The target is ADP-ribose pyrophosphatase from Clostridiaceae.

Target sequence: MNFSEKTIKKDTIYNGKIIEVNLHTVRLPNGRESKREIVNHPGGVAILAYKDSDTIFMVEQFRKPIERSILEIPAGKIEKNEDIETCGIRELEEEIGYKAGKFEYIGKVVTSPGFCDEYIYIFKAEDLYKGRDDIGDEDEFIDVKEVKLSRVKDMIKKGEIIDAKTICAFMMV

Starting nanobody, numbered sequentially along its chain: QLQLVESGGGLVQAGGSMRLSCAASRNVFLFYMGWHRQAPGKQRELVAKIFVDRPNYADSVKGRFTISRDNTKNTVYLQMNSLKVEDTAVYYCAARKLRSSESYWGQGTQVTVSS

Predicted structure:
């Protein structure tokens, strides 16, 4: 059965630096019309970066929408016309200062598909070596943490790791 | 060994449409798949590439060409609309694994756009 909803009309509500918010009038499979509030986002990459076989690098950064710092795997937004391999390599170096000898795609997730078209493409990085010392944007404040893989399941259960893409990445390895 | 076989090329009038296909001899799910073209007297240039479901396009074809893939058939497509005489070239399918220096190429298919 095809349950797709054809867009009849699209009204732009907000056009920002990162996201666009649109109100779609759609045709439902039963022929009726409805509205969909949709956020368009360029998507991102996230990197499960192995310091060694037992330890990964994570980052802690403040997330304004939830008003707290949380622990995440390195991640960043895909820039205009940037392919996701290039993005992943760039974000890894910008966030933790390392390059990778091995870099492997391991899966993708949607973050909030009920209203946002954001995909996160997840990579595994191994055989890390030091990259450039200047890390990230001037207005990004990131603490790099080393986390033992043996602790991750317990940290998730205790709510010490709550970031969805991070939890999903651990399920992919 | 990975083999790539292009099909779908030929002669088309300007403003027309054409669809190229590239059949791979084995699973290419984790490959960058792409189309390059070489016009007479010019160097080979990237037209479009796709990894997983994320396409990238050269500026000269953006909005007119669409790359897609069917992983169950190990096949990559290039839908070319609003063709221009300057799109005339030999089109090559290419495949590359992430972080690999090794690229695989098809033999090419001629696309000729007449005015």
């Amino acid at each position: 059965m095809n349950f797709s909803e054809k867009t009849i009309k699209k009204d732009t509500i907000y056009n920002g630096k990162i996201i666009e918010v649109n109100l779609h009038t759609v045709r439902l499979p039963n022929g009726r019309e409805s509205k969909r509030e949709i956020v368009n986002h360029p998507g991102g990459v996230a990197i499960l970066a192995y310091k060694d076989s037992d330890t990964i690098f994570m980052v802690e950064q403040f997330r304004k929408p939830i008003e707290r710092s949380i622990l995440e795997i390195p991640a960043g937004k895909i820039e205009k016309n940037e392919d996701i391999e290039t993005c992943g390599i760039r974000e890894l170096e910008e966030e933790i200062g390392y390059k990778a000898g091995k870099f492997e795609y391991i899966g993708k997730v949607v973050t909030s598909p009920g209203f946002c078209d954001e995909y996160i493409y997840i990579f595994k990085a191994e055989d890390l070596y030091k990259g450039r010392d200047d890390i990230g944007d001037e207005d990004e404040f990131i603490d790099v943490k080393e986390v033992k893989l043996s602790r991750v399941k317990d940290m998730i259960k205790k709510g010490e790791i709550i970031d969805a893409k991070t939890i999903c990445a651990f399920m992919m390895v | 060994q990975l083999q790539l076989v292009e099909s779908g090329g030929g002669l088309v009038q300007a403003g027309g449409s054409m669809r190229l296909s590239c059949a791979a001899s084995r699973n290419v799910f984790l490959f960058y798949m792409g189309w390059h073209r070489q016009a007479p007297g010019k160097q080979r240039e990237l037209v479009a590439k796709i990894f997983v479901d994320r396409p990238n396009y050269a500026d000269s074809v953006k909005g007119r060409f669409t790359i897609s893939r069917d992983n169950t058939k190990n096949t990559v497509y290039l839908q070319m609309n609003s063709l221009k005489v300057e799109d005339t070239a030999v089109y090559y399918c290419a495949a590359r694994k992430l972080r690999s220096s090794e690229s695989y190429w098809g033999q090419g298919t001629q696309v000729t756009v007449s005015s």

All structures and binding outcomes here are computed predictions, not measurements.

## S103T

What happens when S103T adds a methyl group in the binder's CDR3?

Prediction: The mutant scores level with the starting design, which remains the current lead. Neither serine nor threonine keeps a steady contact with the target.

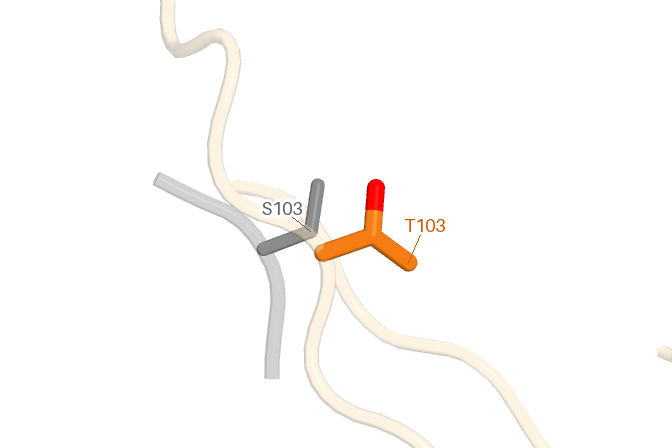
S103T, with the old side chain gray and the new one orange; target residues, blue in close-ups, are too distant to appear. Only one of the repeated predictions is pictured each time, with dashes for its possible hydrogen bonds; a bond that most other predictions lack is treated as absent in the text.

## L98Y/S103P

How does CDR3 respond to L98Y/S103P?

Prediction: The calculation strongly disfavors the pair. Binder L98 lies against target E85 and F123, while position 103 makes no steady contact. The mutant cannot be placed reliably, so contacts cannot tell us whether tyrosine's bulk or proline's rigidity matters.

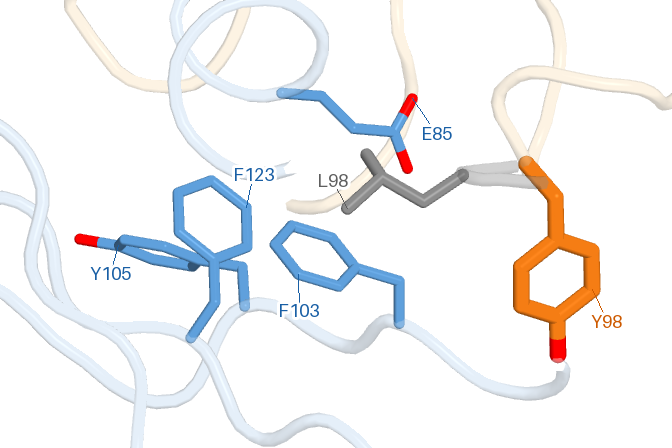
L98Y beside target E85, F103, Y105 and F123.

## Y32F

What follows when Y32F removes a hydroxyl from CDR1?

Prediction: It scores above the starting design and becomes the current lead. The ring still rests on target D83 and E85, but hydrogen bonds to D83 and the E85 backbone disappear, as does binder L30's contact with target Y105. These losses do not explain the gain; perhaps the hydroxyl's bonds did not repay the cost of removing it from water.

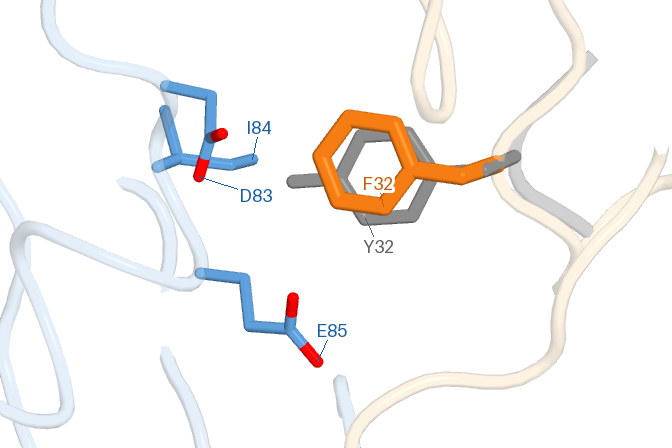
Y32F beside target D83, I84 and E85.

## N56V/R99L

How do two hydrophobic replacements, N56V/R99L, fare?

Prediction: The pair is favored and joins Y32F in the current lead. In CDR2, V56 stays against target D83 but gives up asparagine's hydrogen bond to the E82 backbone. In CDR3, L99 loses arginine's bond to the backbone of target A100, keeps its own backbone bond to E85, and adds K102 to its contacts with I89 and F103.

Binder L30, F51 and L98 also gain contacts with target Y105, F123 and F103, respectively. Broader nonpolar packing may explain the gain, though neither replacement can be credited alone.

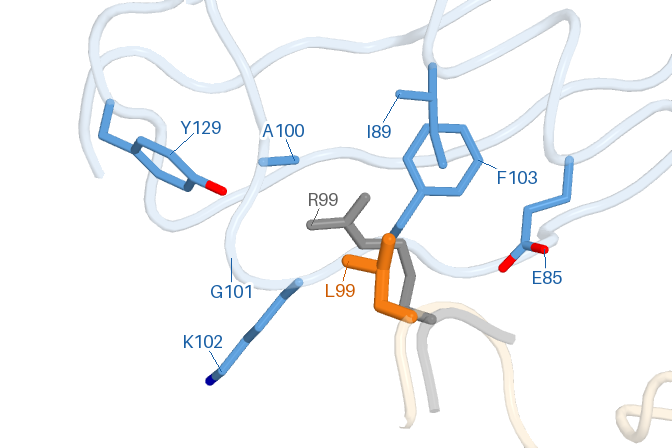
R99L among target E85, I89, A100, K102 and F103.

## F51I/V56L

What does reshaping CDR2 with F51I/V56L do?

Prediction: The mutant falls far below the current lead. Binder F51 touches target I84, Y105 and F123, whereas I51 reaches only D83 and I84. Position 56 shifts from target D83 to N81. Binder V52 picks up target I84, and binder F32 loses target E85. Lost aromatic packing is a plausible cause, although V56L may contribute.

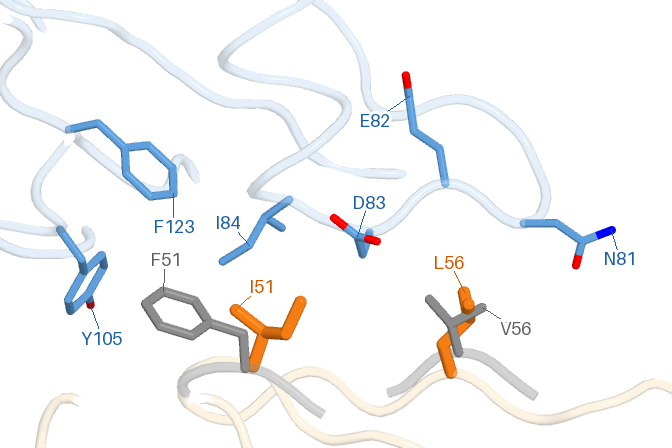
F51I/V56L with target N81, D83, I84, Y105 and F123.

## F51H

Can another ring serve at this position, as in F51H?

Prediction: No, it is heavily disfavored. No dependable pose emerges to compare with phenylalanine's contacts. This single replacement isolates position 51, and suggests that the hydrophobic patch of target I84, Y105 and F123 is poorly suited to a smaller, more polar ring.

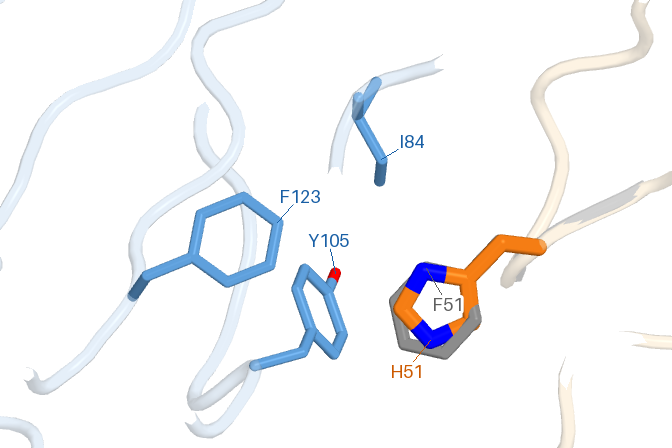
F51H beside target I84, Y105 and F123.

## L98D/L99D

What if L98D/L99D puts two negative charges into CDR3?

Prediction: The result is far below the current lead. The leucines together cover target E85, I89, K102, F103 and F123, while the mutant's placement is uncertain. Aspartates would remove nonpolar surface and could repel target E85.

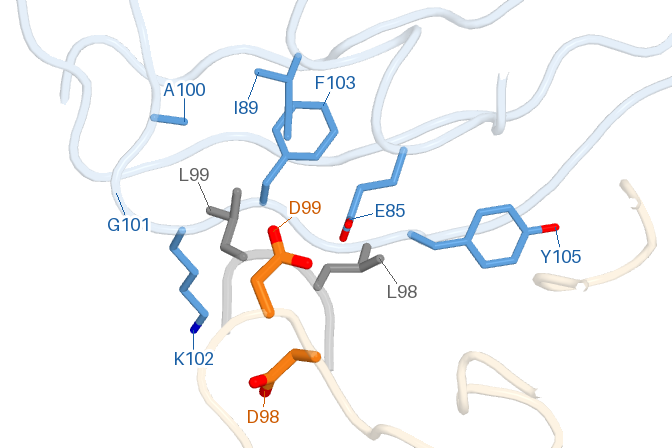
L98D/L99D near target E85, I89, K102 and F103.

## F31Y

Does adding a hydroxyl to CDR1 through F31Y matter?

Prediction: The calculation has no real preference, and the current lead stays. Neither ring engages the target consistently, which probably leaves the hydroxyl little to influence.

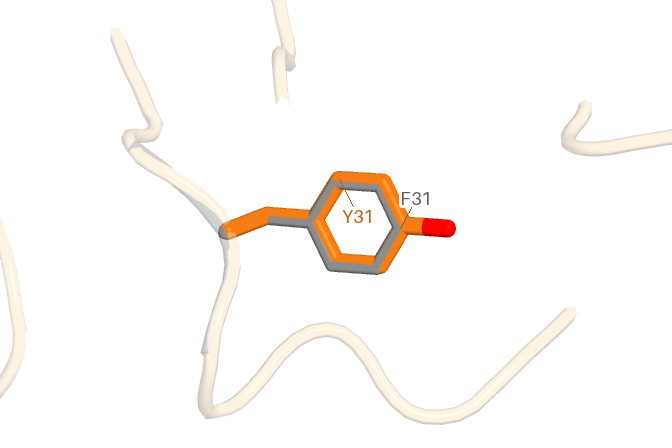
F31Y, with no target residue near enough to draw.

## K49R/L99W

How does the interface take the larger side chains of K49R/L99W?

Prediction: They are strongly disfavored. In the current lead, CDR2 residue K49 forms a salt bridge with target D83, and binder L99 nestles against target I89, K102 and F103. Arginine keeps the charge and tryptophan stays hydrophobic, so shape may be the problem, but without a reliable pose neither can be singled out.

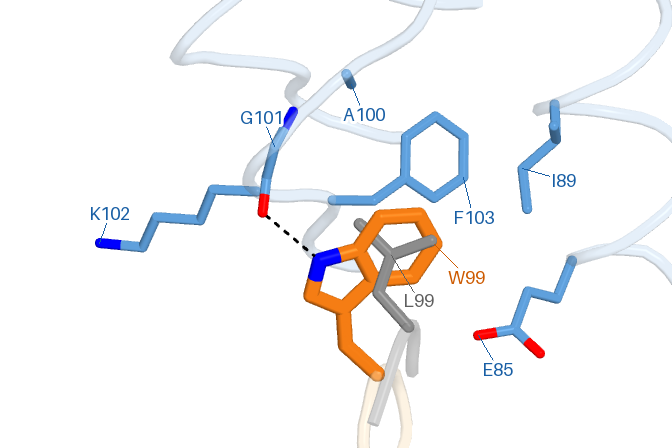
L99W among target E85, I89, K102 and F103.

## F29S/F51I

What comes of removing two binder rings with F29S/F51I?

Prediction: This mutant scores far below the current lead. In CDR1, S29 loses phenylalanine's contact with target Y105. Binder I51 again keeps target I84 but trades Y105 and F123 for D83. Binder L30 and F32 also let go of target Y105 and D83, respectively.

New contacts, from binder V52 to target I84 and Y121 and from binder L98 to target E104, apparently do not compensate. Suspicion falls on F51I, now shared by two disfavored mutants.

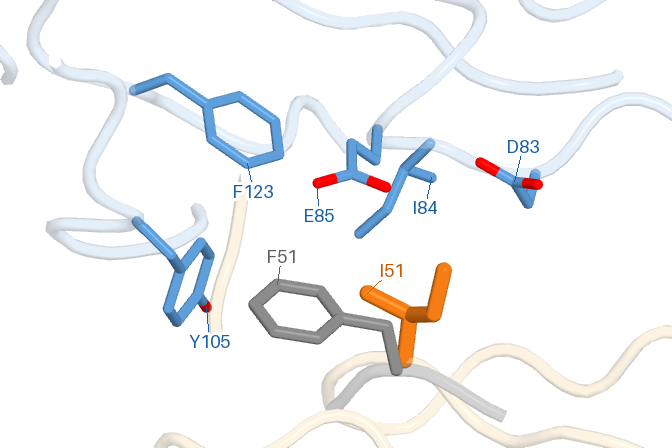
F51I with target D83, I84, E85, Y105 and F123.

## F32R/R54M

What if F32R/R54M adds an arginine to CDR1 and removes one from CDR2?

Prediction: The calculation disfavors this by a wide margin. Binder F32 rests on target D83 and E85, while binder R54 lies along target I78, I84 and Y121 and hydrogen-bonds to the P42 backbone. The mutant has no trustworthy pose, leaving the cause unresolved. Placing a positive charge near acidic residues evidently guarantees nothing.

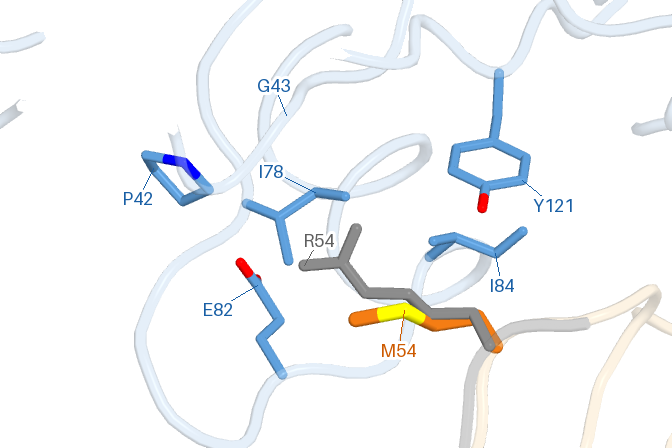
R54M near target P42, I78, I84 and Y121.

## F29S/R54Y

Where does F29S/R54Y land?

Prediction: It scores above the current lead, and both replacements are carried forward. Binder Y54 keeps the contacts with target I78, I84 and Y121 without arginine's bond to P42. Binder positions 29 and 30 both lose target Y105.

An aromatic ring may suit the largely nonpolar site around position 54 better than a charged chain, though its contribution is not isolated. That F29S is tolerated here further implicates F51I in their earlier pairing.

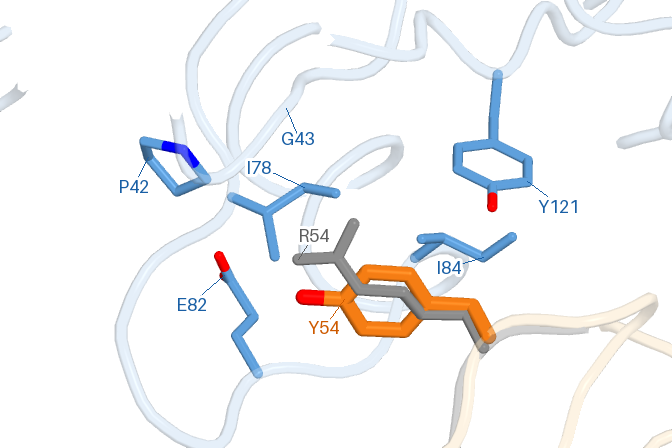
R54Y near target P42, I78, I84 and Y121.

## F51M/L98V

Can other hydrophobic side chains stand in, as in F51M/L98V?

Prediction: This pair drops far below the current lead. Binder F51 and L98 both touch target F123, with F51 also on I84 and Y105, and L98 on E85 and F103. Flexible methionine and shorter valine may fill that surface poorly, but the mutant's pose is too uncertain to say.

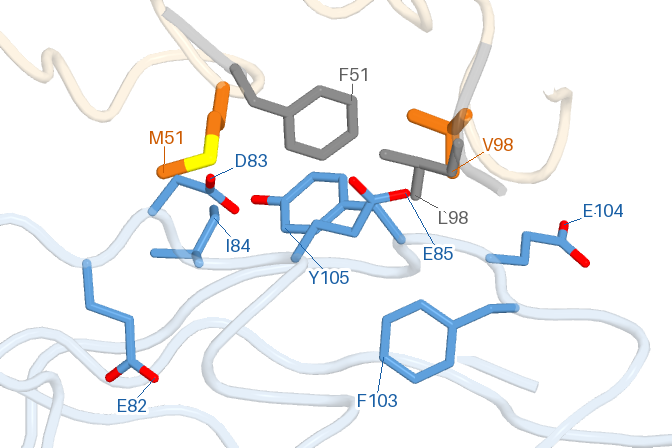
F51M/L98V laid onto the earlier design's pose, near target I84, E85, F103 and Y105.

## Y54F/L99D

What is the effect of Y54F/L99D, which removes a hydroxyl and adds a charge?

Prediction: It is strongly disfavored. Binder F54 retains target I78, I84 and Y121. Binder D99 keeps the backbone bond to target E85 and gains a hydrogen bond to the F103 backbone, but loses leucine's packing against I89, G101, K102 and F103. Binder F51 also loses target F123. The lost packing makes L99D the likelier cause.

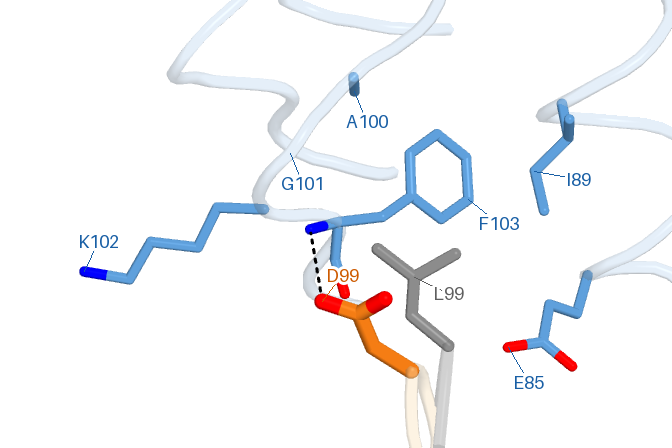
L99D among target E85, I89, G101, K102 and F103.

## S29A/Y54H

How does S29A/Y54H compare?

Prediction: It scores about even with the current lead, which is retained. Position 29 still has no steady partner, and binder H54 meets the same target residues as tyrosine: I78, I84 and Y121. This site seems to accept more than one kind of ring.

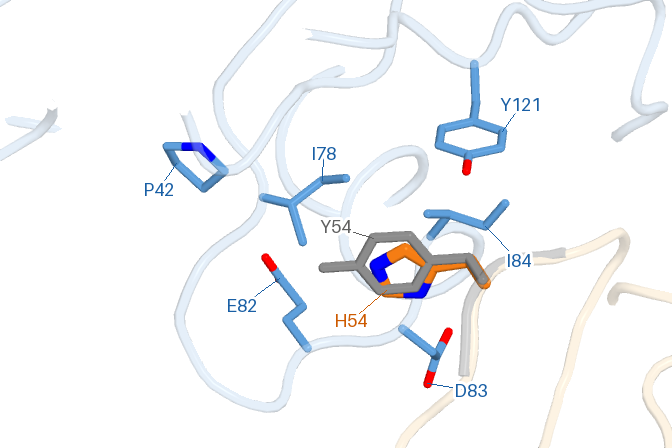
Y54H near target P42, I78, I84 and Y121.

## What the target wants

The best design overall carries F29S/Y32F/R54Y/N56V/R99L. It scores far above the starting nanobody, and its interface is predicted with confidence.

Final sequence: QLQLVESGGGLVQAGGSMRLSCAASRNVSLFFMGWHRQAPGKQRELVAKIFVDYPVYADSVKGRFTISRDNTKNTVYLQMNSLKVEDTAVYYCAARKLLSSESYWGQGTQVTVSS

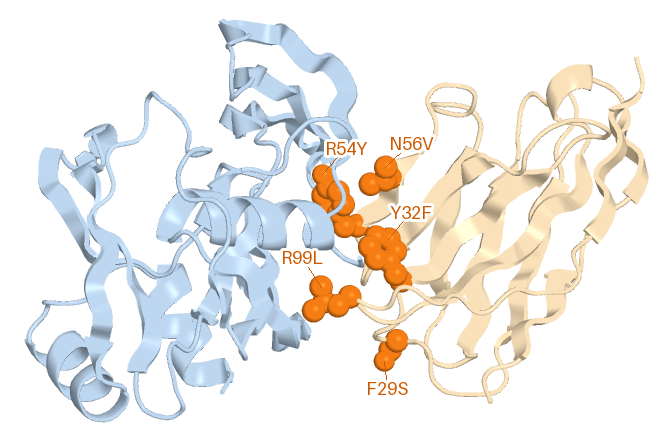
The final complex, with the target pale blue, the binder pale orange and side chains that differ from the start as orange spheres.

The predictions favor well-fitted nonpolar side chains. The clearest case is phenylalanine at binder position 51, against target I84, Y105 and F123. Leucines are preferred at 98 and 99, together covering target I89, F103 and F123. Position 32 favors phenylalanine over tyrosine against target D83 and E85. On the evidence of paired replacements, tyrosine or histidine suits position 54, facing target I78, I84 and Y121, and valine suits 56.

The modelled interface also retains salt bridges from binder K49, D53 and R96 to target D83, K108 and E85, respectively, and a hydrogen bond from framework K62 to target N81. None is tested alone.

The calculation favors avoiding histidine at 51 and, judging from pairs, aliphatic side chains there, as well as aspartates or bulky rings at 98 and 99. Conservative replacements at binder positions 29, 31 and 103, where the side chain lacks a steady target contact, make little predicted difference.